# Side-chain swaps in a nanobody against a cupin type-2 domain-containing protein

The target is a cupin type-2 domain-containing protein from Gammaproteobacteria.

Target sequence: MIKTRIIETAIDENGNSYIFLDKEQTGWDLPGHTITDLFFSEQCPPDMLATNHEMEDKNFNLKPNQLRFFRSDIFPTKPVYDKLPSDEKPKDFKTLFYHSTTTVDYVMVTRGEIVMIVADKKVTLKAGDVVIQRGAAHAWHNYTNEVATIMGVMIGVELPKQFKRIDTVQPD

Starting nanobody, numbered sequentially along the chain: EVQLVESGGGLVQTGDSLRLSCAASGSALSFYANAWFRQAPGKQRELVARVNQILSIDYADFAKVRFTISRDTAKQTVYLQMSSLRPEDTAVYYCAVQRDDTNYWGQGTQVTVSS

Predicted structure:
Amino acid sequence: MIKTRIIETAIDENGNSYIFLDKEQTGWDLPGHTITDLFFSEQCPPDMLATNHEMEDKNFNLKPNQLRFFRSDIFPTKPVYDKLPSDEKPKDFKTLFYHSTTTVDYVMVTRGEIVMIVADKKVTLKAGDVVIQRGAAHAWHNYTNEVATIMGVMIGVELPKQFKRIDTVQPD
Amino acid sequence: EVQLVESGGGLVQTGDSLRLSCAASGSALSFYANAWFRQAPGKQRELVARVNQILSIDYADFAKVRFTISRDTAKQTVYLQMSSLRPEDTAVYYCAVQRDDTNYWGQGTQVTVSS
């Protein structure tokens, strides 16, 4: 069970600093990874005096100007793929977890090693490496035997006309 | 092959709530996009809501406030919670899964909302 300590600081009505929140946040599981929600804002820029930064929905898509700070712990990918029945496996291993979101993302690898797949390219990333996602469809794969962690900020944006939703049911 | 079975439809009155269920075979919900569509008589099938394996969720404009898509991957079931139902919500509701660029459809469940 993935747990993250979150400390949030604030200023009071006189401008004095204090610790507003010190809590342990439990992640929630998806196939092959665990997501921990760290901070949510209904707007950019965030309101410095707002006191509720919880997102009610577990939804990775954001409305324009919404902001989310998140942690993702990505487990080894091969075991997840291998457990699928053969008639339920994607045709190409590289398409496993391939997706797009309605956001611009600022992401850092904070632990371990991860492979990002964009189109037919693979990029190996280590702790300290940064990715900026400007609507590109992508997948995160972990080809090691240990958990890898990414952390990032997602910002909801107005979508340009050429944006394509990937791995979603479309009308025929 | 993915098999989908919808349930929970019926005849209800304006203002009522219904929860539709869609049972999927195997692990289809864990790794693929899922959706609810609806088709009223004489109309084209239209999106109601969809969710993918990383919980990116989209709603049609008419559904944003009144309907909620969710799923339980342990039960391999996707749900559509419908509230504040109106006569214009009367339609056959279809569950769908996209796998390898192919949509798989259930047989549908009828929802009828009377005044």
């Amino acid at each position: 069970m993935i747990k993250t300590r979150i400390i949030e600081t604030a200023i009071d009505e006189n401008g004095n600093s204090y610790i507003f929140l010190d809590k342990e946040q439990t992640g929630w599981d998806l196939p092959g990874h665990t997501i921990t929600d760290l901070f949510f804002s209904e707007q950019c820029p965030p309101d410095m005096l707002a006191t509720n930064h919880e997102m009610e929905d577990k939804n990775f898509n954001l409305k324009p100007n919404q902001l989310r700070f998140f942690r993702s712990d990505i487990f080894p990918t091969k075991p997840v793929y291998d457990k699928l029945p053969s008639d339920e496996k994607p045709k190409d291993f590289k398409t496993l977890f391939y997706h797009s979101t309605t956001t611009v993302d600022y992401v850092m690898v904070t632990r371990g090693e991860i492979v990002m797949i964009v189109a037919d390219k693979k990029v190996t990333l280590k702790a300290g490496d940064v990715v900026i996602q400007r609507g590109a469809a992508h997948a995160w794969h972990n080809y090691t035997n240990e958990v890898a962690t990414i952390m990032g900020v997602m910002i909801g944006v107005e979508l340009p006309k050429q944006f394509k939703r990937i791995d979603t049911v479309q009308p025929d | 092959e993915v098999q989908l079975v919808e349930s929970g439809g019926g005849l209800v009155q304006t203002g009522d709530s219904l929860r539709l269920s869609c049972a999927a075979s195997g692990s289809a919900l864990s790794f693929y996009a899922n959706a609810w569509f609806r088709q009223a008589p004489g109309k084209q099938r239209e999106l109601v809501a969809r969710v993918n394996q990383i919980l990116s969720i989209d709603y049609a404009d008419f559904a944003k406030v009144r309907f909620t898509i969710s799923r339980d991957t342990a039960k391999q079931t996707v749900y559509l919670q419908m509230s504040s139902l109106r006569p214009e919500d009367t339609a056959v509701y279809y569950c769908a899964v996209q796998r390898d660029d192919t949509n798989y459809w259930g047989q549908g469940t009828q929802v009828t909302v009377s005044s």

All structures here are computed, and so is every verdict on whether a swap strengthens, weakens or maintains binding; nothing is measured.

## Ser27His

Replacing Ser27 in the nanobody's CDR1 with histidine leaves predicted binding unchanged. The serine hydrogen-bonds to target Glu88 through both its backbone and its side chain. Histidine keeps this arrangement and also lays its ring against target Leu84, Pro85 and Glu88. The extra contact brings no evident benefit, perhaps because the useful polar interactions are already in place. The starting design remains the parent, the best design so far and the basis for the next swap.

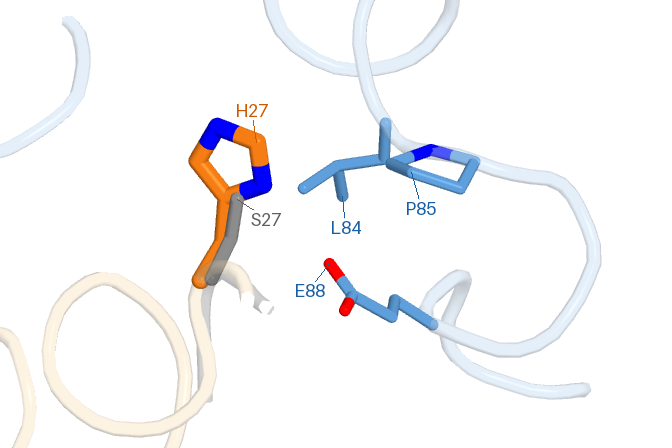
Ser27His beside target Leu84, Pro85 and Glu88, with the old side chain in gray, the new one in orange and target residues in blue. Throughout, dashed lines are the polar contacts of just the one model drawn; the text goes by what most predictions agree on, which may be fewer bonds.

## Ala33Pro

Ala33Pro, also in CDR1, is predicted to stabilize the complex. Alanine touches Thr168 in the target's C-terminal stretch, whereas the proline ring reaches both Asp167 and Thr168. Nearby, binder Arg50 gains a hydrogen bond to Thr168, and binder Asn52 comes into contact with Asp167.

There are costs: binder Ser27 loses its side-chain hydrogen bond to target Glu88, and binder Gln98 loses its bond to the Thr168 backbone. Proline restricts backbone rotation while adding nonpolar surface, and a firmer fit against the target's tail plausibly outweighs these losses. This design becomes the parent.

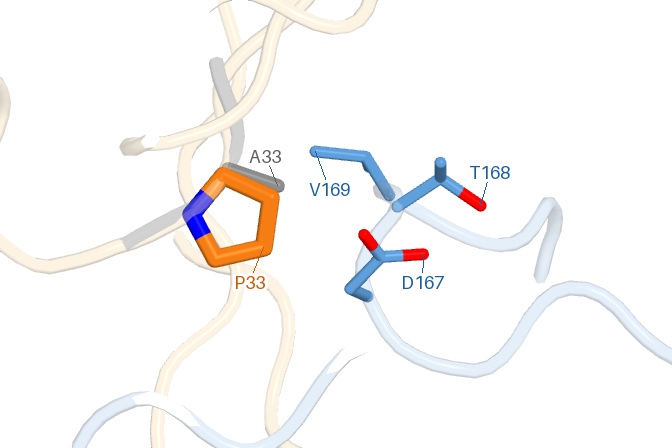
Ala33Pro with target Asp167, Thr168 and Val169.

## Asp100Pro

Predicted binding is reduced when proline replaces Asp100 in CDR3. The aspartate rests against target Lys91 and hydrogen-bonds to its backbone. Proline gives up both interactions and only grazes target Val169. The effect spreads: binder Pro33 loses contact with target Asp167 and Thr168, and binder Ala35 with Val169. A residue with no polar side chain and little backbone freedom may both release the Lys91 anchor and shift the neighboring surface. The parent keeps Asp100.

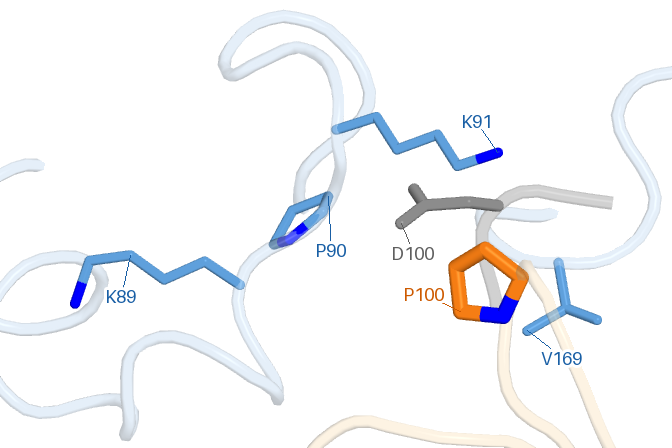
Asp100Pro with target Lys89, Pro90, Lys91 and Val169.

## Leu55Val

Shortening Leu55 in CDR2 to valine makes no appreciable difference to predicted binding. Both side chains lie against target Trp28 and Lys58, and both residues form a backbone-to-backbone hydrogen bond with target Phe60. Since that bond needs no particular side chain and valine still reaches the same neighbors, the position appears to have some latitude in shape. Leucine stays in the parent.

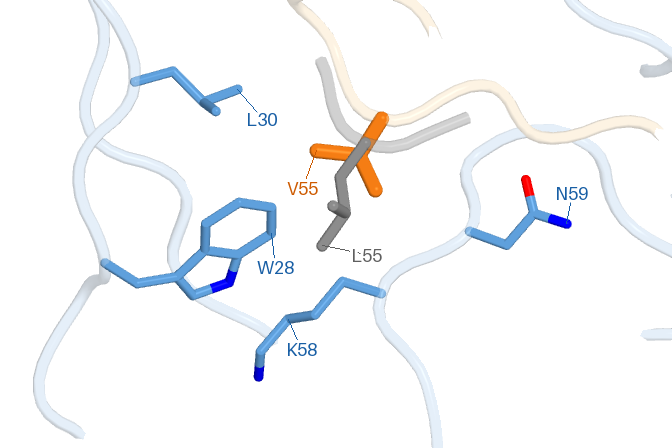
Leu55Val with target Trp28, Leu30, Lys58 and Asn59.

## Asp100Lys

The charge reversal Asp100Lys in CDR3 is predicted to destabilize the complex. The new lysine hydrogen-bonds to the backbone of target Asp87 and Lys89, but the aspartate's contact and hydrogen bond with target Lys91 disappear. Binder Ser27 also loses its backbone hydrogen bond to target Glu88.

Proline and lysine differ greatly, yet both abandon Lys91 and both fare worse. This suggests that the short, acidic aspartate suits that part of the lysine-bearing loop, and that bonds made elsewhere on the loop are a poor substitute. The swap is dropped.

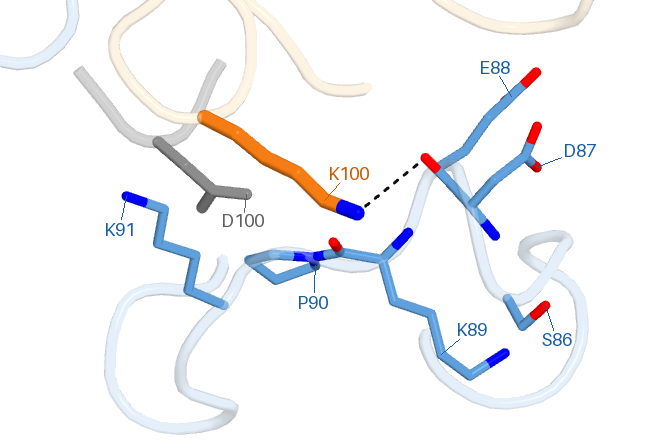
Asp100Lys alongside the target loop from Ser86 to Lys91.

## Tyr32Phe

With Tyr32Phe in CDR1, predicted binding holds steady. Removing the hydroxyl costs a hydrogen bond to the backbone of target Glu88, but the phenyl ring keeps touching Glu88 and extends its contact to Lys89 and Pro90. Binder Phe31 additionally reaches target Leu96, while binder Arg99 gains contact with target Asp87 and a hydrogen bond to the Ser86 backbone. These gains seem to balance the lost bond, so the hydroxyl looks dispensable when the ring remains. The parent retains tyrosine.

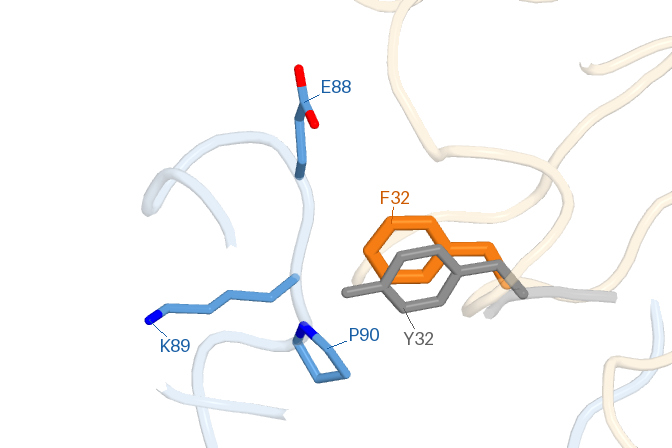
Tyr32Phe with target Glu88, Lys89 and Pro90.

## Ser56Asp

Swapping Ser56 in CDR2 for aspartate reduces predicted binding. The serine hydrogen-bonds to target Asn61. Aspartate preserves that bond, fits more closely against Asn61 and adds a salt bridge to target Arg165, so the contacts alone do not explain the result. One possibility is that the new carboxylate is costly to strip of water and sits too near binder Asp58, which already pairs with Arg165. An added salt bridge need not be a net gain, and the parent keeps serine.

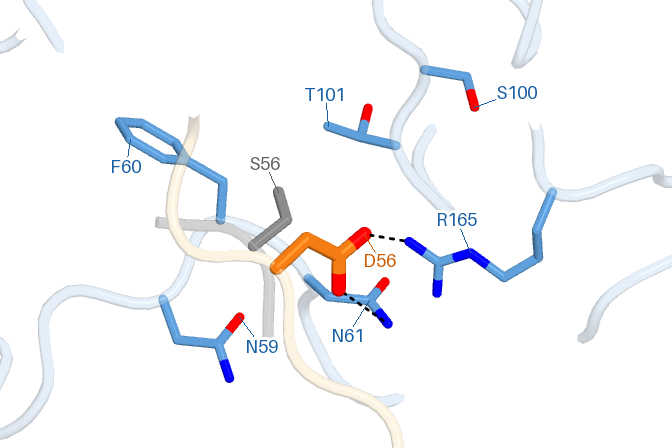
Ser56Asp with target Asn59, Phe60, Asn61 and Arg165.

## Phe31Pro + Asn34Leu

Together, Phe31Pro + Asn34Leu reduce predicted binding severely, and the nanobody can no longer be placed reliably on the target. In the parent, binder Phe31 sits in a nonpolar patch made by target Pro31, Val80, Leu84 and Phe97. Binder Asn34 merely brushes target Val169.

Proline cannot fill the space of a phenyl ring and may also bend CDR1, which makes it the likelier culprit. The swaps are not tested separately, however, so a contribution from the leucine cannot be excluded. Neither is carried forward.

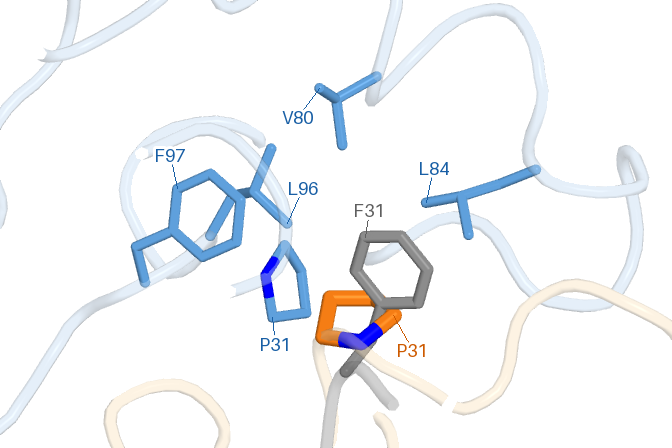
Phe31Pro with target Pro31, Val80, Leu84, Leu96 and Phe97.

## Tyr32Ala + Asp58Ser

The pair Tyr32Ala + Asp58Ser is predicted to destabilize the complex greatly, leaving no trustworthy binding geometry. In the parent, Tyr32 of CDR1 leans on target Glu88 and hydrogen-bonds to its backbone. Asp58 of CDR2 hydrogen-bonds to target Asn61 and forms a salt bridge with Arg165.

Alanine removes the ring that phenylalanine preserved, and serine removes the charge that complements Arg165. Weakening separate parts of the interface at once could account for the large loss, although the share of each swap is unknown. The parent stays as it is.

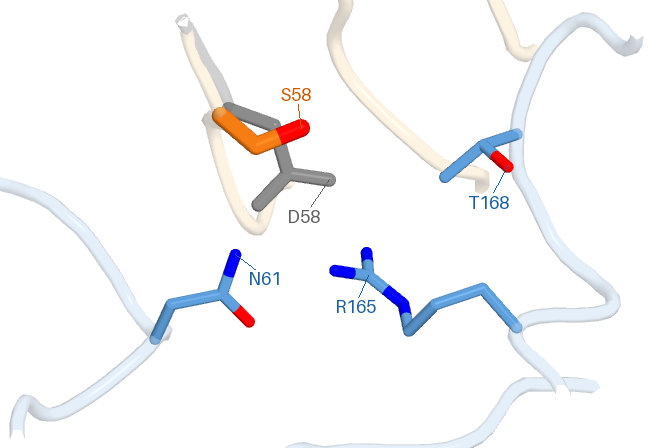
Asp58Ser, with the variant laid onto the parent's pose, near target Asn61, Arg165 and Thr168.

## Phe31Tyr

Adding a hydroxyl through Phe31Tyr leaves predicted binding about the same. The CDR1 tyrosine meets the same target residues as phenylalanine: Pro31, Val80, Leu84 and Phe97. Elsewhere, binder Leu55 trades contact with target Lys58 for contact with Leu30. The patch seems to accept either aromatic ring, with nothing apparent to gain from the hydroxyl. Phenylalanine is retained.

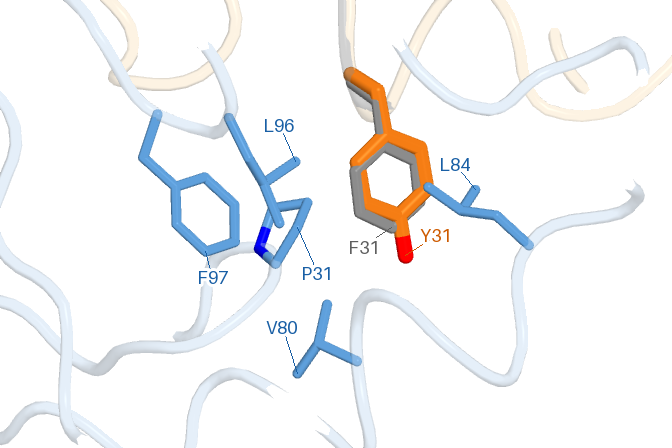
Phe31Tyr among target Pro31, Val80, Leu84, Leu96 and Phe97.

## Gly26Leu

Predicted binding is improved by Gly26Leu at the start of CDR1. Glycine, lacking a side chain, hardly reaches target Glu88, while leucine rests against it. The binder's adjacent residues engage too: Ser27 recovers its side-chain hydrogen bond to Glu88, and Ala28 gains both contact and a backbone hydrogen bond with the same glutamate.

Although glutamate is charged, its methylene groups offer a surface for a nonpolar neighbor. Replacing flexible glycine may also settle CDR1 into a shape that presents its hydrogen-bonding groups well. The design, now carrying Leu26 and Pro33, becomes the parent.

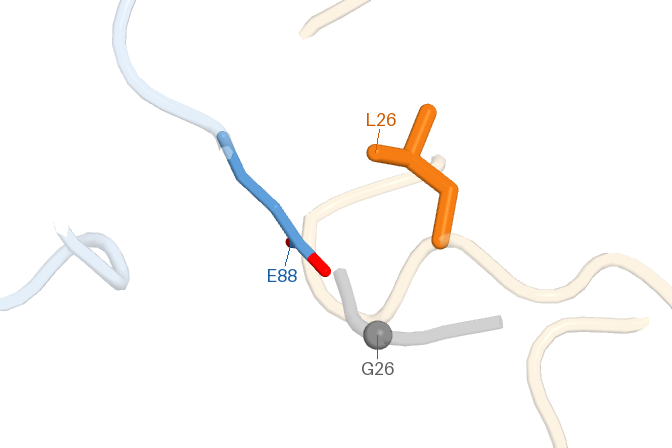
Gly26Leu beside target Glu88.

## Asn103Trp

Asn103Trp in CDR3 has no clear effect on predicted binding. Asparagine hydrogen-bonds to the backbone of target Gln170; tryptophan replaces that bond with nonpolar contact to Val169. Binder Arg50 gains a salt bridge to target Asp167, and binder Asp58 moves against Arg165. In exchange, binder Pro33 loses contact with target Thr168, binder Gln98 loses contact with Val169, and binder Trp105 loses a hydrogen bond to Asp172. The bulky ring appears to redistribute interactions along the target's tail without net benefit, and it is not kept.

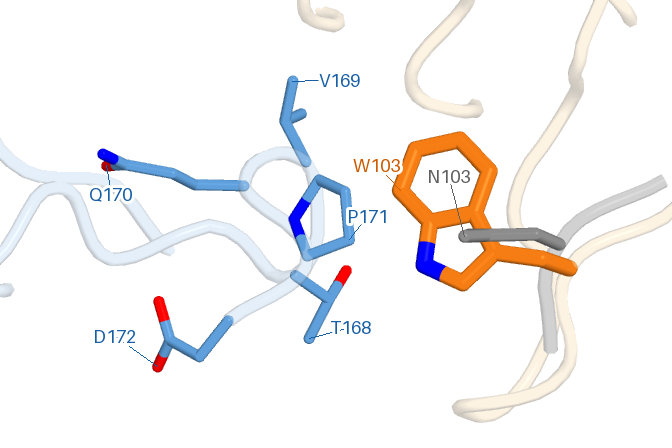
Asn103Trp alongside the target segment from Thr168 to Asp172.

## Leu26Ile

Exchanging the CDR1 leucine for its isomer, Leu26Ile, preserves predicted binding. Isoleucine lies against target Glu88 just as leucine does, and binder Asp58 gains contact with target Arg165. The position seems to reward an aliphatic side chain over glycine, with little regard for where that chain branches. Leu26 remains in the parent.

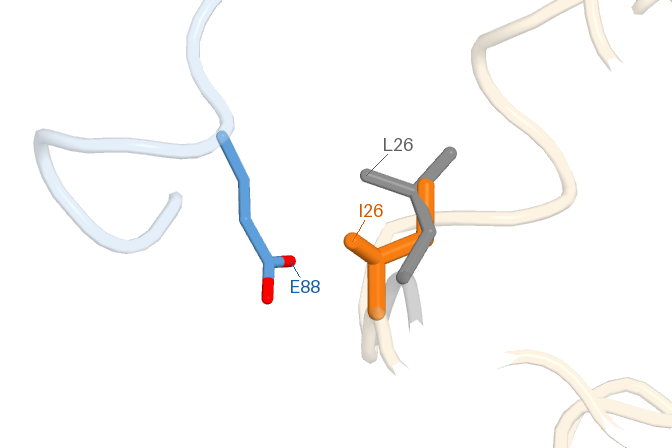
Leu26Ile beside target Glu88.

## Asn34Tyr

Predicted binding is essentially unchanged by Asn34Tyr in CDR1. Despite its size, tyrosine makes only the same glancing contact with target Val169 as asparagine. Binder Ala28 loses contact with target Glu88, and binder Gln98 loses a hydrogen bond to the target Thr168 backbone, without evident cost. Position 34 appears peripheral to recognition. Its tolerance adds to the suspicion that Phe31Pro drove the earlier paired loss, though tyrosine cannot show how leucine would behave. The parent keeps asparagine.

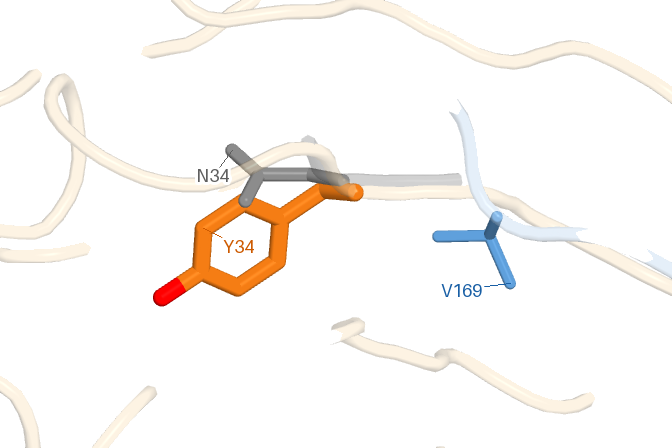
Asn34Tyr near target Val169.

## Gln53Phe + Leu55Arg

Made together in CDR2, Gln53Phe + Leu55Arg are predicted to stabilize the complex. Gln53 touches target Phe97 and hydrogen-bonds to Asp167 and the Tyr98 backbone. Phenylalanine gives up those bonds and nestles among target Pro31, Phe97 and His99, whose rings suit an aromatic partner.

Arg55 retains the leucine's contacts with target Trp28, Leu30 and Lys58, presumably through its long aliphatic stem, and keeps the backbone bond to Phe60. In addition, binder Ile54 reaches target Leu30, binder Ser56 hydrogen-bonds to Asn61, and binder Asp58 closes against Arg165. The contacts change more at position 53, but neither swap is tested alone, so the credit belongs to the pair. Both enter the parent.

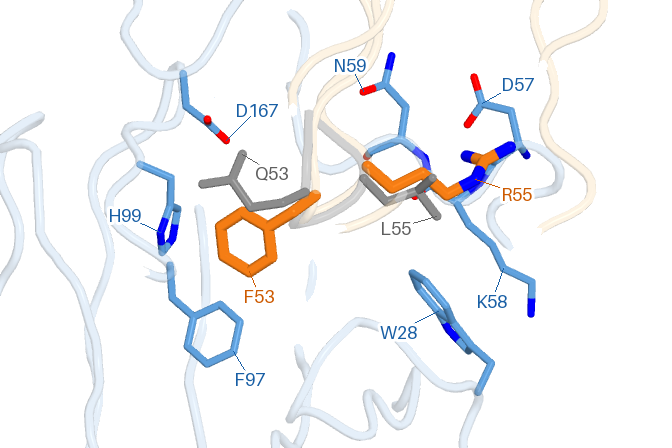
Gln53Phe + Leu55Arg with target Trp28, Lys58, Phe97, His99 and Asp167.

## Ser30Asp + Asn52Gly

Ser30Asp + Asn52Gly brings a large reduction in predicted binding, and the model yields no dependable arrangement of the complex. In the parent, Ser30 of CDR1 just skims target Pro31, while Asn52 of CDR2 rests against target Asp167. Aspartate may put an unwelcome charge near the nonpolar patch. Glycine removes the side chain facing Asp167 and could loosen the loop that carries binder Phe53. Either or both might be responsible, and both are discarded.

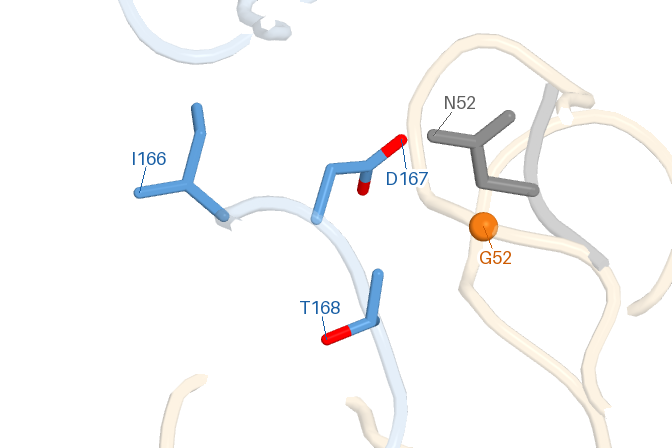
Asn52Gly, with the variant laid onto the parent's pose, near target Ile166, Asp167 and Thr168.

## The resulting nanobody

The best design overall carries Gly26Leu + Ala33Pro + Gln53Phe + Leu55Arg. Its predicted binding is greatly improved over the start, and its interface is modelled with confidence.

Final sequence: EVQLVESGGGLVQTGDSLRLSCAASLSALSFYPNAWFRQAPGKQRELVARVNFIRSIDYADFAKVRFTISRDTAKQTVYLQMSSLRPEDTAVYYCAVQRDDTNYWGQGTQVTVSS

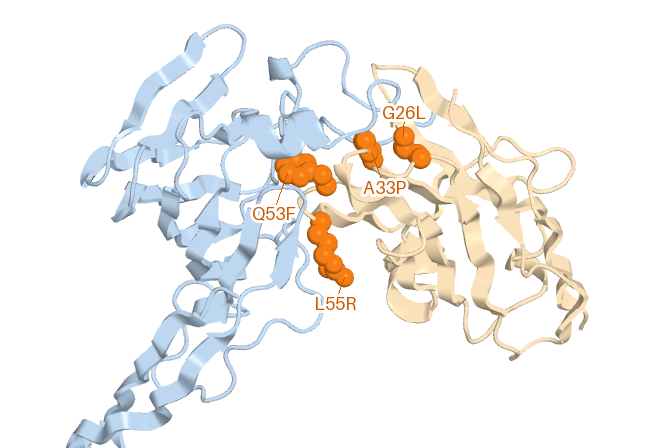
The whole final complex, with the target in pale blue, the binder in pale orange and the side chains that differ from the start as orange spheres.

## What this target wants from a binder

The predictions favor aromatic rings against the target's nonpolar surface. Phenylalanine or tyrosine at binder position 31 covers target Pro31, Val80, Leu84 and Phe97. Binder Phe53, favored in combination with Arg55, extends that coverage to target His99.

Around target Glu88, they favor leucine or isoleucine at binder position 26, hydrogen bonding from positions 27 and 28, and an aromatic ring at 32. Further along that target loop, Lys91 is best met by binder Asp100. Along the target's tail, binder Pro33 suits Asp167 and Thr168, with binder Ala35 and framework Phe37 lying against Val169.

In CDR2, position 55 accepts varied side chains, all of which keep the backbone bond to target Phe60. The favored arrangement near target Asn61 and Arg165 is a neutral Ser56 with an acidic Asp58.

The predictions argue against proline or lysine at binder position 100 and aspartate at 56. They also strongly disfavor Phe31Pro + Asn34Leu, Tyr32Ala + Asp58Ser and Ser30Asp + Asn52Gly, though only as pairs. Extra bulk at binder positions 27, 34 or 103 is tolerated but brings no predicted gain.